Mutations in an antibody Fv against a DUF3143 protein

The target was a DUF3143 domain-containing protein from Cyanobacteriota: MATLPPAPTPLYNHPLPALEAWLRQLGASQSRSNVAHWDLHRPEWSARIEMEVEELRVSWHQEGRTTARQFPYGLSRADVEAAILAGP

The starting Fv, with heavy and light chains each numbered sequentially: VH: QVQLVQSGAEVKKPGSSVKVSCKASGGDLSHLLFSWVRQAPGQGLEYLGWIYLYDGNTKYNEKFKGRVTITADKSTSTAYMELSSLRSEDTAVYYCARTKPLMGFYGLLIDYWGQGTMVTVSS VL: DVVMTQSPLSLPVTLGQPASISCRSSQSLVNSYGYYLLYWFQQRPGQSPRRLIYKASDLDSGVPDRFSGSGSGTDFTLKISRVEAEDVGVYYCMQAIQEPPTFGQGTKLEIK

Co-folded model of the target and the binder:
């Protein structure tokens, strides 16, 4: 798949390679120790994105604090992307 | 918690149609995915199809040869399953279920079930 | 479609004794990330099915720890370490590796 589905598409309508391509386009790197884990670094925070079977889990770390959210795969890619990039 | 309440029991003649409703309440209803599963007396569970309330997308089990139609009304958070050209072997309890899509197109997890609707097709 | 085969179909058990239910699939249920997409449901008499186990071995919330799941590839097992009266019902395995989801035939657990 060379292009992602349209941004309003729910995450469950993305084949796994498309989900991985999306995370790479966000600037995330796949963890070498766990293929389901992705790391995203921003100037003011970092995030761990975990592709669990039933939900996408995101943990933000900023100035010694950790905030976490879970996103069902029924949510749109646009909404989840906006939520991730908004940060803690 | 999400609650699924289905319409009441139906008695139908062969060759007719039945339409069962399933209304969701409670919890986050904005991205509900409804599945339909049936259970004939003394038999196992058989999957019929699903609808995603958000966009109206559906998928059906091909076994039913287009006899199943699944629809939804966003404004009432209600899904409907219509089975046409009824036969005696369609006698079953019909369940709606909230469904959780799984990672990467792998499949669907059915996690909460309605109370069921008995449909009897009398000969 | 993926065919799910359960055994036994009928399982009479003495209270307090263990029970074991087998489920075999016609193809592997593991995904590329190593998750087993095999689920177990319990249907008590007169009730709707209830999820017990997800990912082959993880207990759902509120499920007693006398229940356990195991297996890999195409062979899976549900175990109850000490059967209680409330465990009477029909147990189903379900695969979620591909659409449509398919179920085993069910195993009816009864108290002797």
């Amino acid at each position: 798949m060379a292009t992602l589905p349209p941004a309003p598409t729910p995450l469950y309508n993305h084949p796994l390679p498309a989900l991985e391509a999306w995370l790479r386009q966000l600037g995330a790197s796949q963890s070498r120790s766990n293929v389901a884990h992705w790391d995203l670094h921003r100037p003011e925070w970092s995030a761990r994105i975990e592709m669990e079977v039933e939900e996408l889990r995101v943990s933000w770390h900023q100035e010694g604090r950790t905030t976490a959210r879970q996103f069902p795969y029924g949510l749109s890619r646009a909404d989840v992307e906006a939520a991730i990039l908004a940060g803690p | 918690q999400v609650q699924l309440v289905q319409s009441g029991a139906e008695v139908k003649k062969p060759g007719s149609s039945v339409k069962v409703s399933c209304k969701a309440s409670g919890g986050d209803l904005s991205h509900l995915l409804f599945s339909w599963v049936r259970q004939a007396p003394g038999q196992g569970l058989e999957y019929l199809g699903w609808i995603y309330l958000y966009d109206g997308n559906t998928k059906y089990n091909e076994k039913f040869k287009g006899r199943v139609t699944i629809t939804a009304d966003k404004s009432t958070s209600t899904a409907y399953m219509e089975l046409s050209s009824l036969r005696s072997e369609d006698t079953a309890v019909y369940y709606c279920a909230r469904t959780k899509p799984l990672m990467g197109f792998y499949g669907l997890l059915i996690d909460y079930w309605g109370q069921g609707t008995m449909v009897t097709v009398s000969s | 479609d993926v065919v799910m085969t359960q055994s036994p179909l009928s399982l009479p058990v003495t209270l307090g004794q263990p029970a074991s239910i087998s489920c075999r699939s016609s193809q592997s249920l593991v995904n590329s990330y190593g998750y087993y997409l095999l689920y177990w449901f319990q249907q008590r008499p007169g009730q709707s099915p209830r999820r017990l186990i997800y990912k082959a071995s993880d207990l759902d919330s509120g499920v007693p720890d006398r229940f356990s799941g195991s297996g890999s590839g195409t062979d899976f097992t549900l175990k109850i370490s000490r059967v209680e009266a409330e465990d009477v019902g029909v147990y189903y395995c379900m695969q979620a590796i591909q659409e449509p989801p398919t179920f085993g035939q069910g195993t009816k657990l009864e108290i002797k």

All structures and binding outcomes described here were predicted computationally, and none was measured.

Round 1. Light Y33F removed the hydroxyl from a CDR-L1 tyrosine that lay against target L16, V35, A36 and M51 and hydrogen-bonded to target E20 and the V35 backbone. The variant was predicted to bind more loosely than the start and was dropped. It could not be placed reliably on the target, so the contacts offered no explanation.

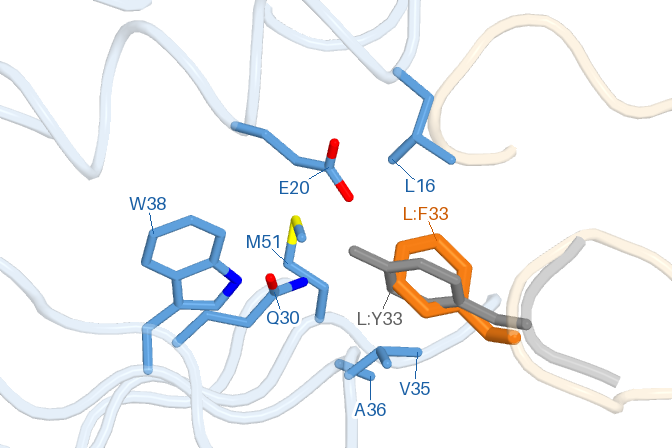
Light Y33F near target L16, E20, V35 and M51, with the old side chain gray, the new one orange and target residues blue. These views use one predicted model apiece and draw its polar contacts as dashes; the discussion ignores those that don't recur across predictions.

Round 2. Heavy F105I put a branched aliphatic side chain in place of a CDR-H3 ring that rested on target N13 and P15. The mutation lowered predicted affinity, and the start was retained. No trustworthy pose emerged, although another hydrophobic residue may have been a poor match for this largely polar loop.

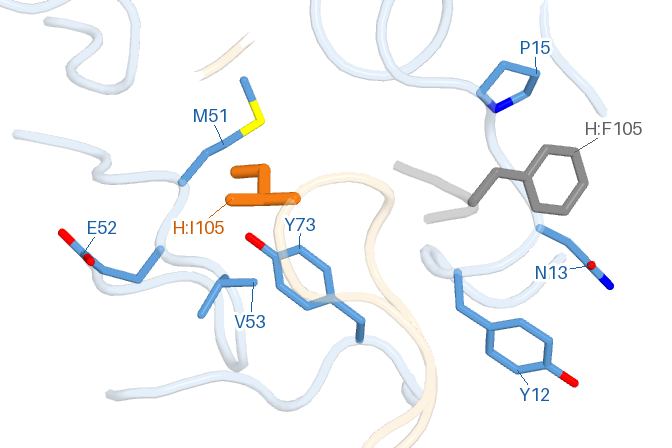
Heavy F105I, overlaid on the earlier design's pose, near target Y12, N13 and P15.

Round 3. Light Y33R brought a positive charge to the site where tyrosine met target E20 and the hydrophobic patch around L16 and M51. Binding was expected to fall, so the tyrosine stayed. The pose was uncertain, but I suspect the patch accommodated a charged group poorly.

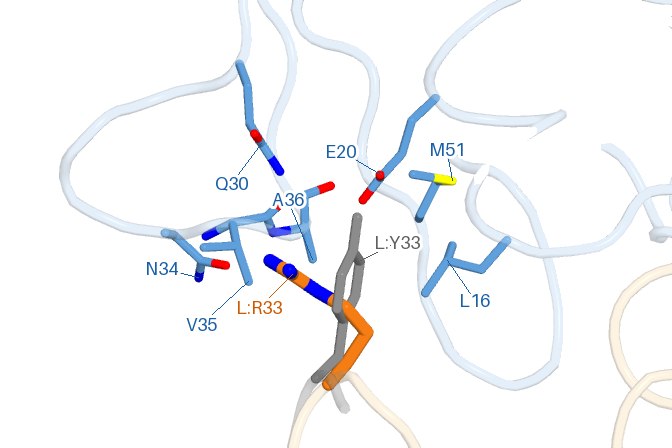
Light Y33R, overlaid on the earlier design's pose, near target L16, E20 and M51.

Round 4. Light Y33L replaced the same tyrosine, with its packing and hydrogen bonds, by a smaller hydrophobe. Predicted binding was about equivalent, and the start remained the best design so far. Leucine gave up the hydrogen bonds but still covered target L16, V35, A36 and M51, while light L37 reached target V53 and light K55 formed a salt bridge with target E52. Those gains may have compensated, though why phenylalanine fared worse remained unclear.

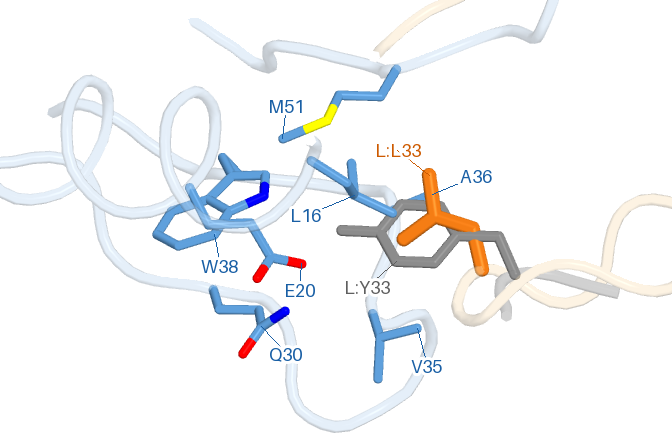
Light Y33L among target L16, V35, A36 and M51.

Round 5. Heavy Y52K was paired with heavy K100Y. The CDR-H2 tyrosine had contacted target Y12 and G74, hydrogen-bonding to the latter's backbone, and the CDR-H3 lysine had formed a salt bridge with target E54. The pair was modelled as a looser binder and set aside. Without a dependable pose, I could not tell which mutation was responsible.

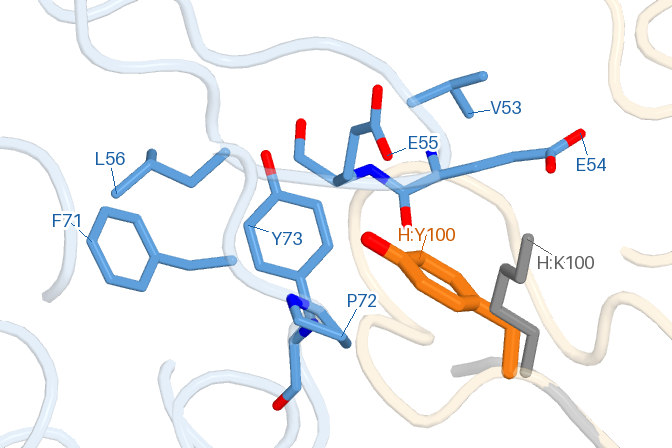
Heavy K100Y, overlaid on the earlier design's pose, near target V53, E54 and Y73.

Round 6. Heavy Y52H and heavy P101T altered residues that both leaned on target Y12, the tyrosine also touching target G74 and the proline target Y73. Together they decreased computed affinity, and neither was kept. The complex was again unresolved. Losing proline's restraint on CDR-H3 was one possible cause, but that mutation was not tested alone.

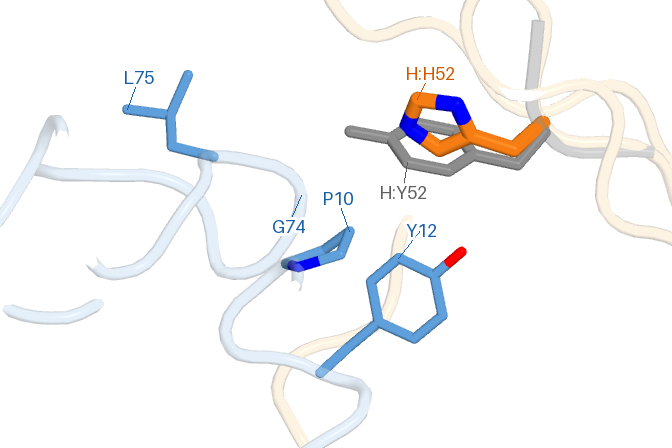
Heavy Y52H, overlaid on the earlier design's pose, near target Y12 and G74.

Round 7. Heavy F105N exchanged the ring on target N13 and P15 for a small amide. Binding was expected to rise sharply, and this became the best design so far. The asparagine only grazed the target loop from Y12 to P15, while light Y33 gained packing against target E20 and light K55 a salt bridge to target E52. Removing hydrophobic bulk probably let the whole Fv seat better.

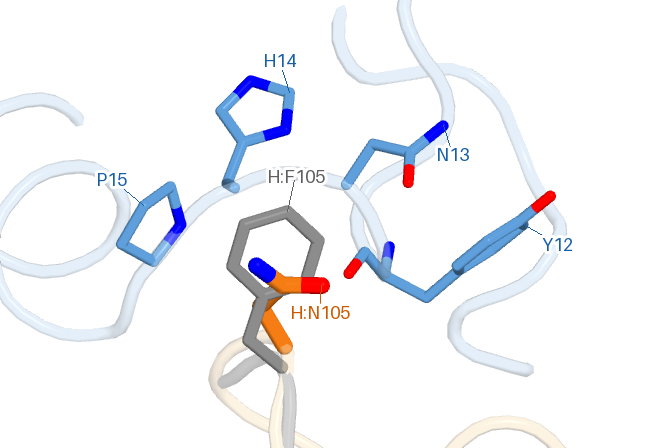
Heavy F105N beside target Y12, N13, H14 and P15.

Round 8. Heavy L102H changed a CDR-H3 leucine lying across target V53 and E54. Against the best design so far, its predicted binding was worse, and it was discarded. Histidine kept only the V53 contact, and light Y33 lost its packing on target E20. The flat, polar ring presumably fitted this surface less well than leucine.

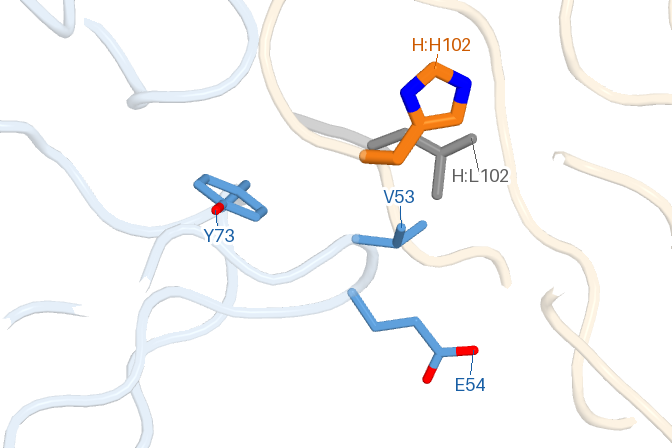
Heavy L102H near target V53, E54 and Y73.

Round 9. Heavy Y52D put a short carboxylate where tyrosine had touched target Y12 and G74 and bonded to the G74 backbone. The variant was predicted to be roughly on par with the best design so far and was not adopted. Aspartate hydrogen-bonded to target Y12 instead, apparently an even trade.

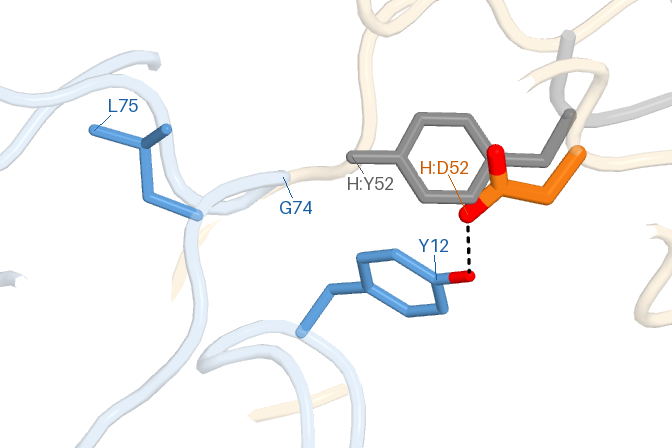
Heavy Y52D near target Y12, G74 and L75.

Round 10. Heavy L109S replaced a CDR-H3 leucine that sat against target E54. The mutation increased predicted affinity and was carried forward. Serine hydrogen-bonded to E54, and a hydroxyl was probably a better neighbour for that carboxylate than a hydrocarbon had been.

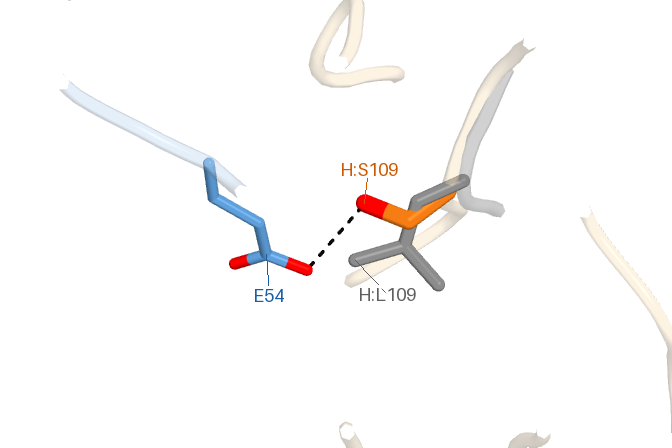
Heavy L109S beside target E54.

Round 11. Light Y33R was tried on the updated design, where the tyrosine packed against target L16, E20, V35, A36 and M51 and hydrogen-bonded to E20, Q30 and the V35 backbone. Binding was expected to fall steeply, and the mutation was rejected. Arginine formed a salt bridge with target E20 but packed only against L16. Light Y35 also lost its hold on target M51 and E52, as did heavy P101 on target Y73. The charge pair seemingly could not repay so much lost contact.

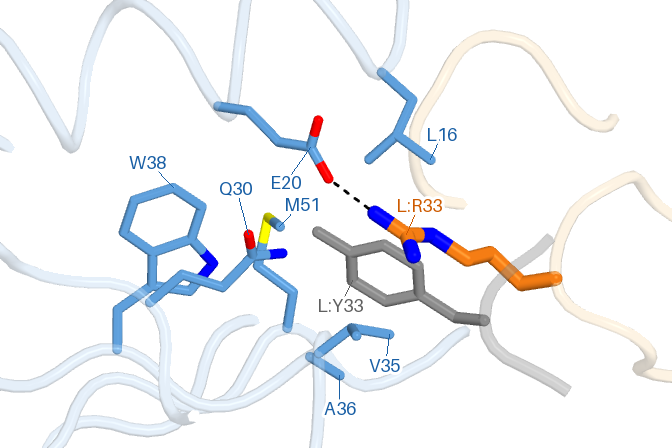
Light Y33R among target L16, E20, Q30, V35 and M51.

Round 12. Heavy Y52D was combined with heavy D55V in CDR-H2. The tyrosine now contacted target P10, Y12 and G74, still bonding to the G74 backbone, whereas heavy D55 merely brushed P10 and Y12. Predicted binding was better, and both mutations entered the best design so far. Heavy D52 hydrogen-bonded to and packed against target Y12, while heavy V55 stayed peripheral. Since Y52D alone had been neutral, removing a nearby negative charge may have helped it settle, although the background had also changed since round 9.

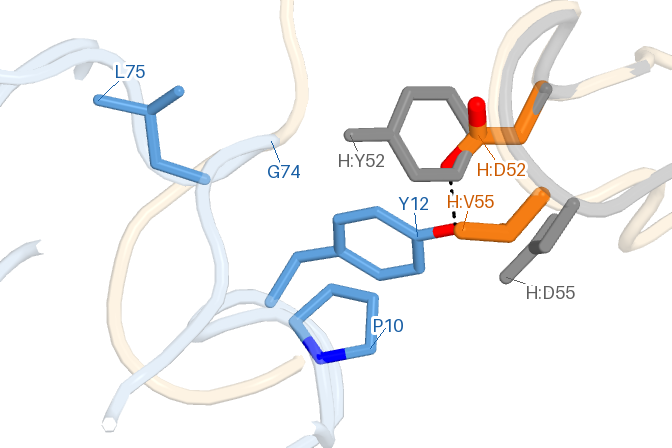
Heavy Y52D and D55V near target P10, Y12 and G74.

Round 13. Light Y35M came with light K55H. The tyrosine had bonded to the target M51 backbone and touched E52, while the CDR-L2 lysine had formed a salt bridge with target E52 and rested on V53. The variant was computed to bind more loosely and was not kept. Both new residues contacted target V53, and methionine also E52, but the polar links disappeared, along with the bond from light Y33 to target Q30. Packing alone was apparently an inadequate substitute.

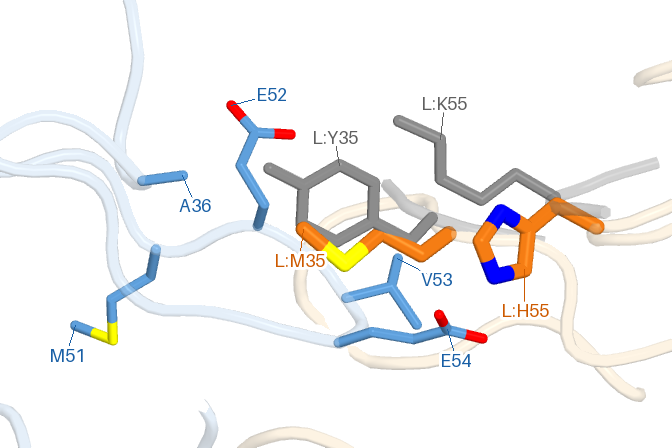
Light Y35M and K55H near target M51, E52 and V53.

Round 14. Light Y35T and light K55G shortened the same partners of target M51, E52 and V53. They greatly decreased predicted affinity and were dropped. Threonine reached only V53, and glycine made no lasting contact. Heavy M103 also stopped packing on target V53, and light Y33 lost its bond to target Q30. Removing bulk as well as polar links probably explained the larger penalty.

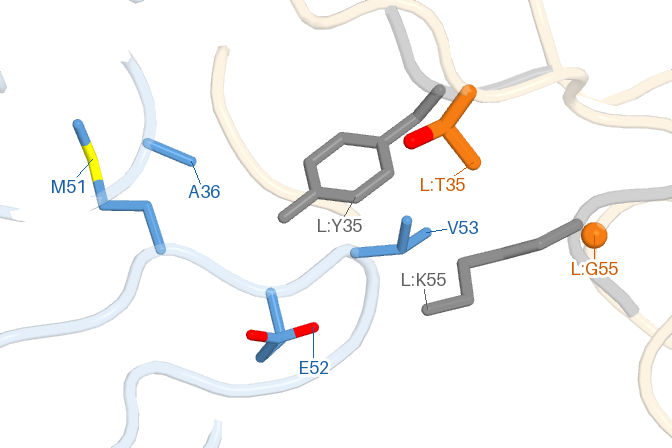
Light Y35T and K55G near target M51, E52 and V53.

Round 15. Heavy N105S and heavy L108V changed an asparagine that skimmed the target loop from Y12 to P15 and a leucine with no persistent target contact. Binding was expected to rise, and both were carried forward. Serine hydrogen-bonded to the backbones of target Y12 and H14, while valine stayed off the target. Those bonds offered a plausible reason, but an indirect effect of valine on CDR-H3 could not be excluded.

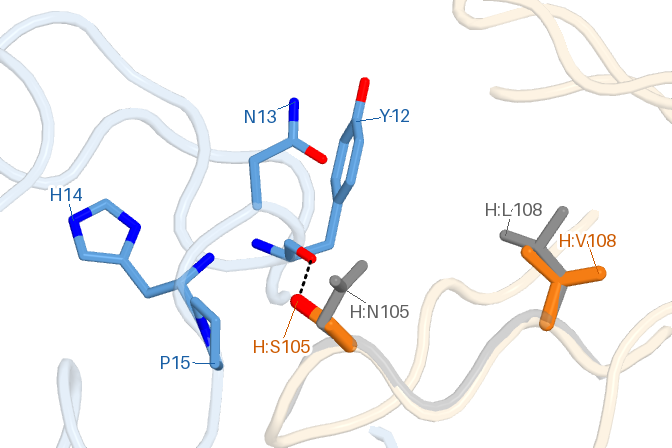
Heavy N105S and L108V with target Y12, N13, H14 and P15.

Round 16. Heavy P101L and heavy G104S enlarged a proline that rested on target Y12 and Y73 and a glycine in glancing contact with target H14, P15, L16 and L19. Predicted binding was far worse, and the best design so far stood. Leucine kept Y12 but lost Y73, and serine met L16. The bonds from heavy S105 to target H14 and from light Y33 to target Q30 also went. I would infer a distorted CDR-H3, without assigning it to either mutation.

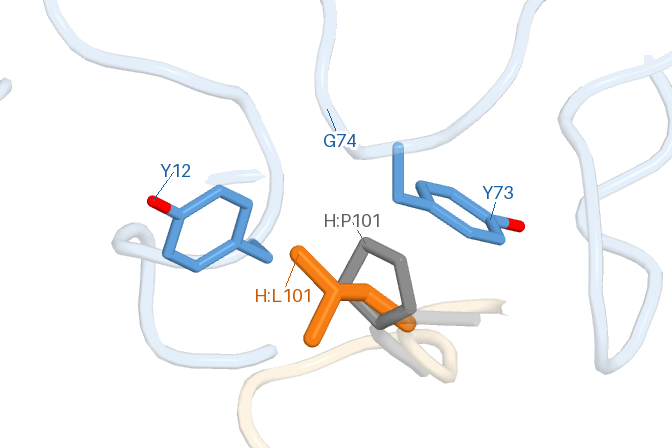
Heavy P101L near target Y12, Y73 and G74.

The best design overall came from round 15 and was predicted to bind far better than the start. It carried heavy Y52D, D55V, F105S, L108V and L109S, with the light chain unchanged: VH: QVQLVQSGAEVKKPGSSVKVSCKASGGDLSHLLFSWVRQAPGQGLEYLGWIDLYVGNTKYNEKFKGRVTITADKSTSTAYMELSSLRSEDTAVYYCARTKPLMGSYGVSIDYWGQGTMVTVSS VL: DVVMTQSPLSLPVTLGQPASISCRSSQSLVNSYGYYLLYWFQQRPGQSPRRLIYKASDLDSGVPDRFSGSGSGTDFTLKISRVEAEDVGVYYCMQAIQEPPTFGQGTKLEIK

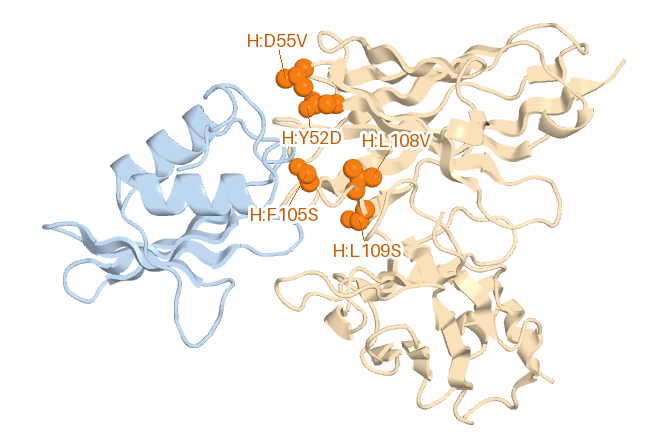
The final complex, with the target pale blue, the binder pale orange and side chains that differ from the start as orange spheres.

Taken together, the predictions favored a mixed grip on the target stretch from M51 to E54. Hydrophobic heavy L102 and M103 covered target V53, with M103 also bonding to it backbone to backbone. Polar partners surrounded them: light Y35 for the target M51 backbone, light K55 for target E52, and light R51 and heavy S109 for target E54, against which heavy K100 also packed. The target patch around L16, V35 and M51 suited tyrosine at light 33 and tolerated leucine.

Along the target loop from Y12 to P15, the predictions favored a small polar residue at heavy 105, the site of the only large gain. Target Y12 itself was held by packing from heavy W50 and P101 and by hydrogen bonds from heavy N57 and D52, the latter favored alongside heavy V55. The things to avoid were bulky hydrophobes at heavy 105, histidine at heavy 102, arginine or phenylalanine at light 33, and the joint loss of either light Y35 and K55 or heavy P101 and G104.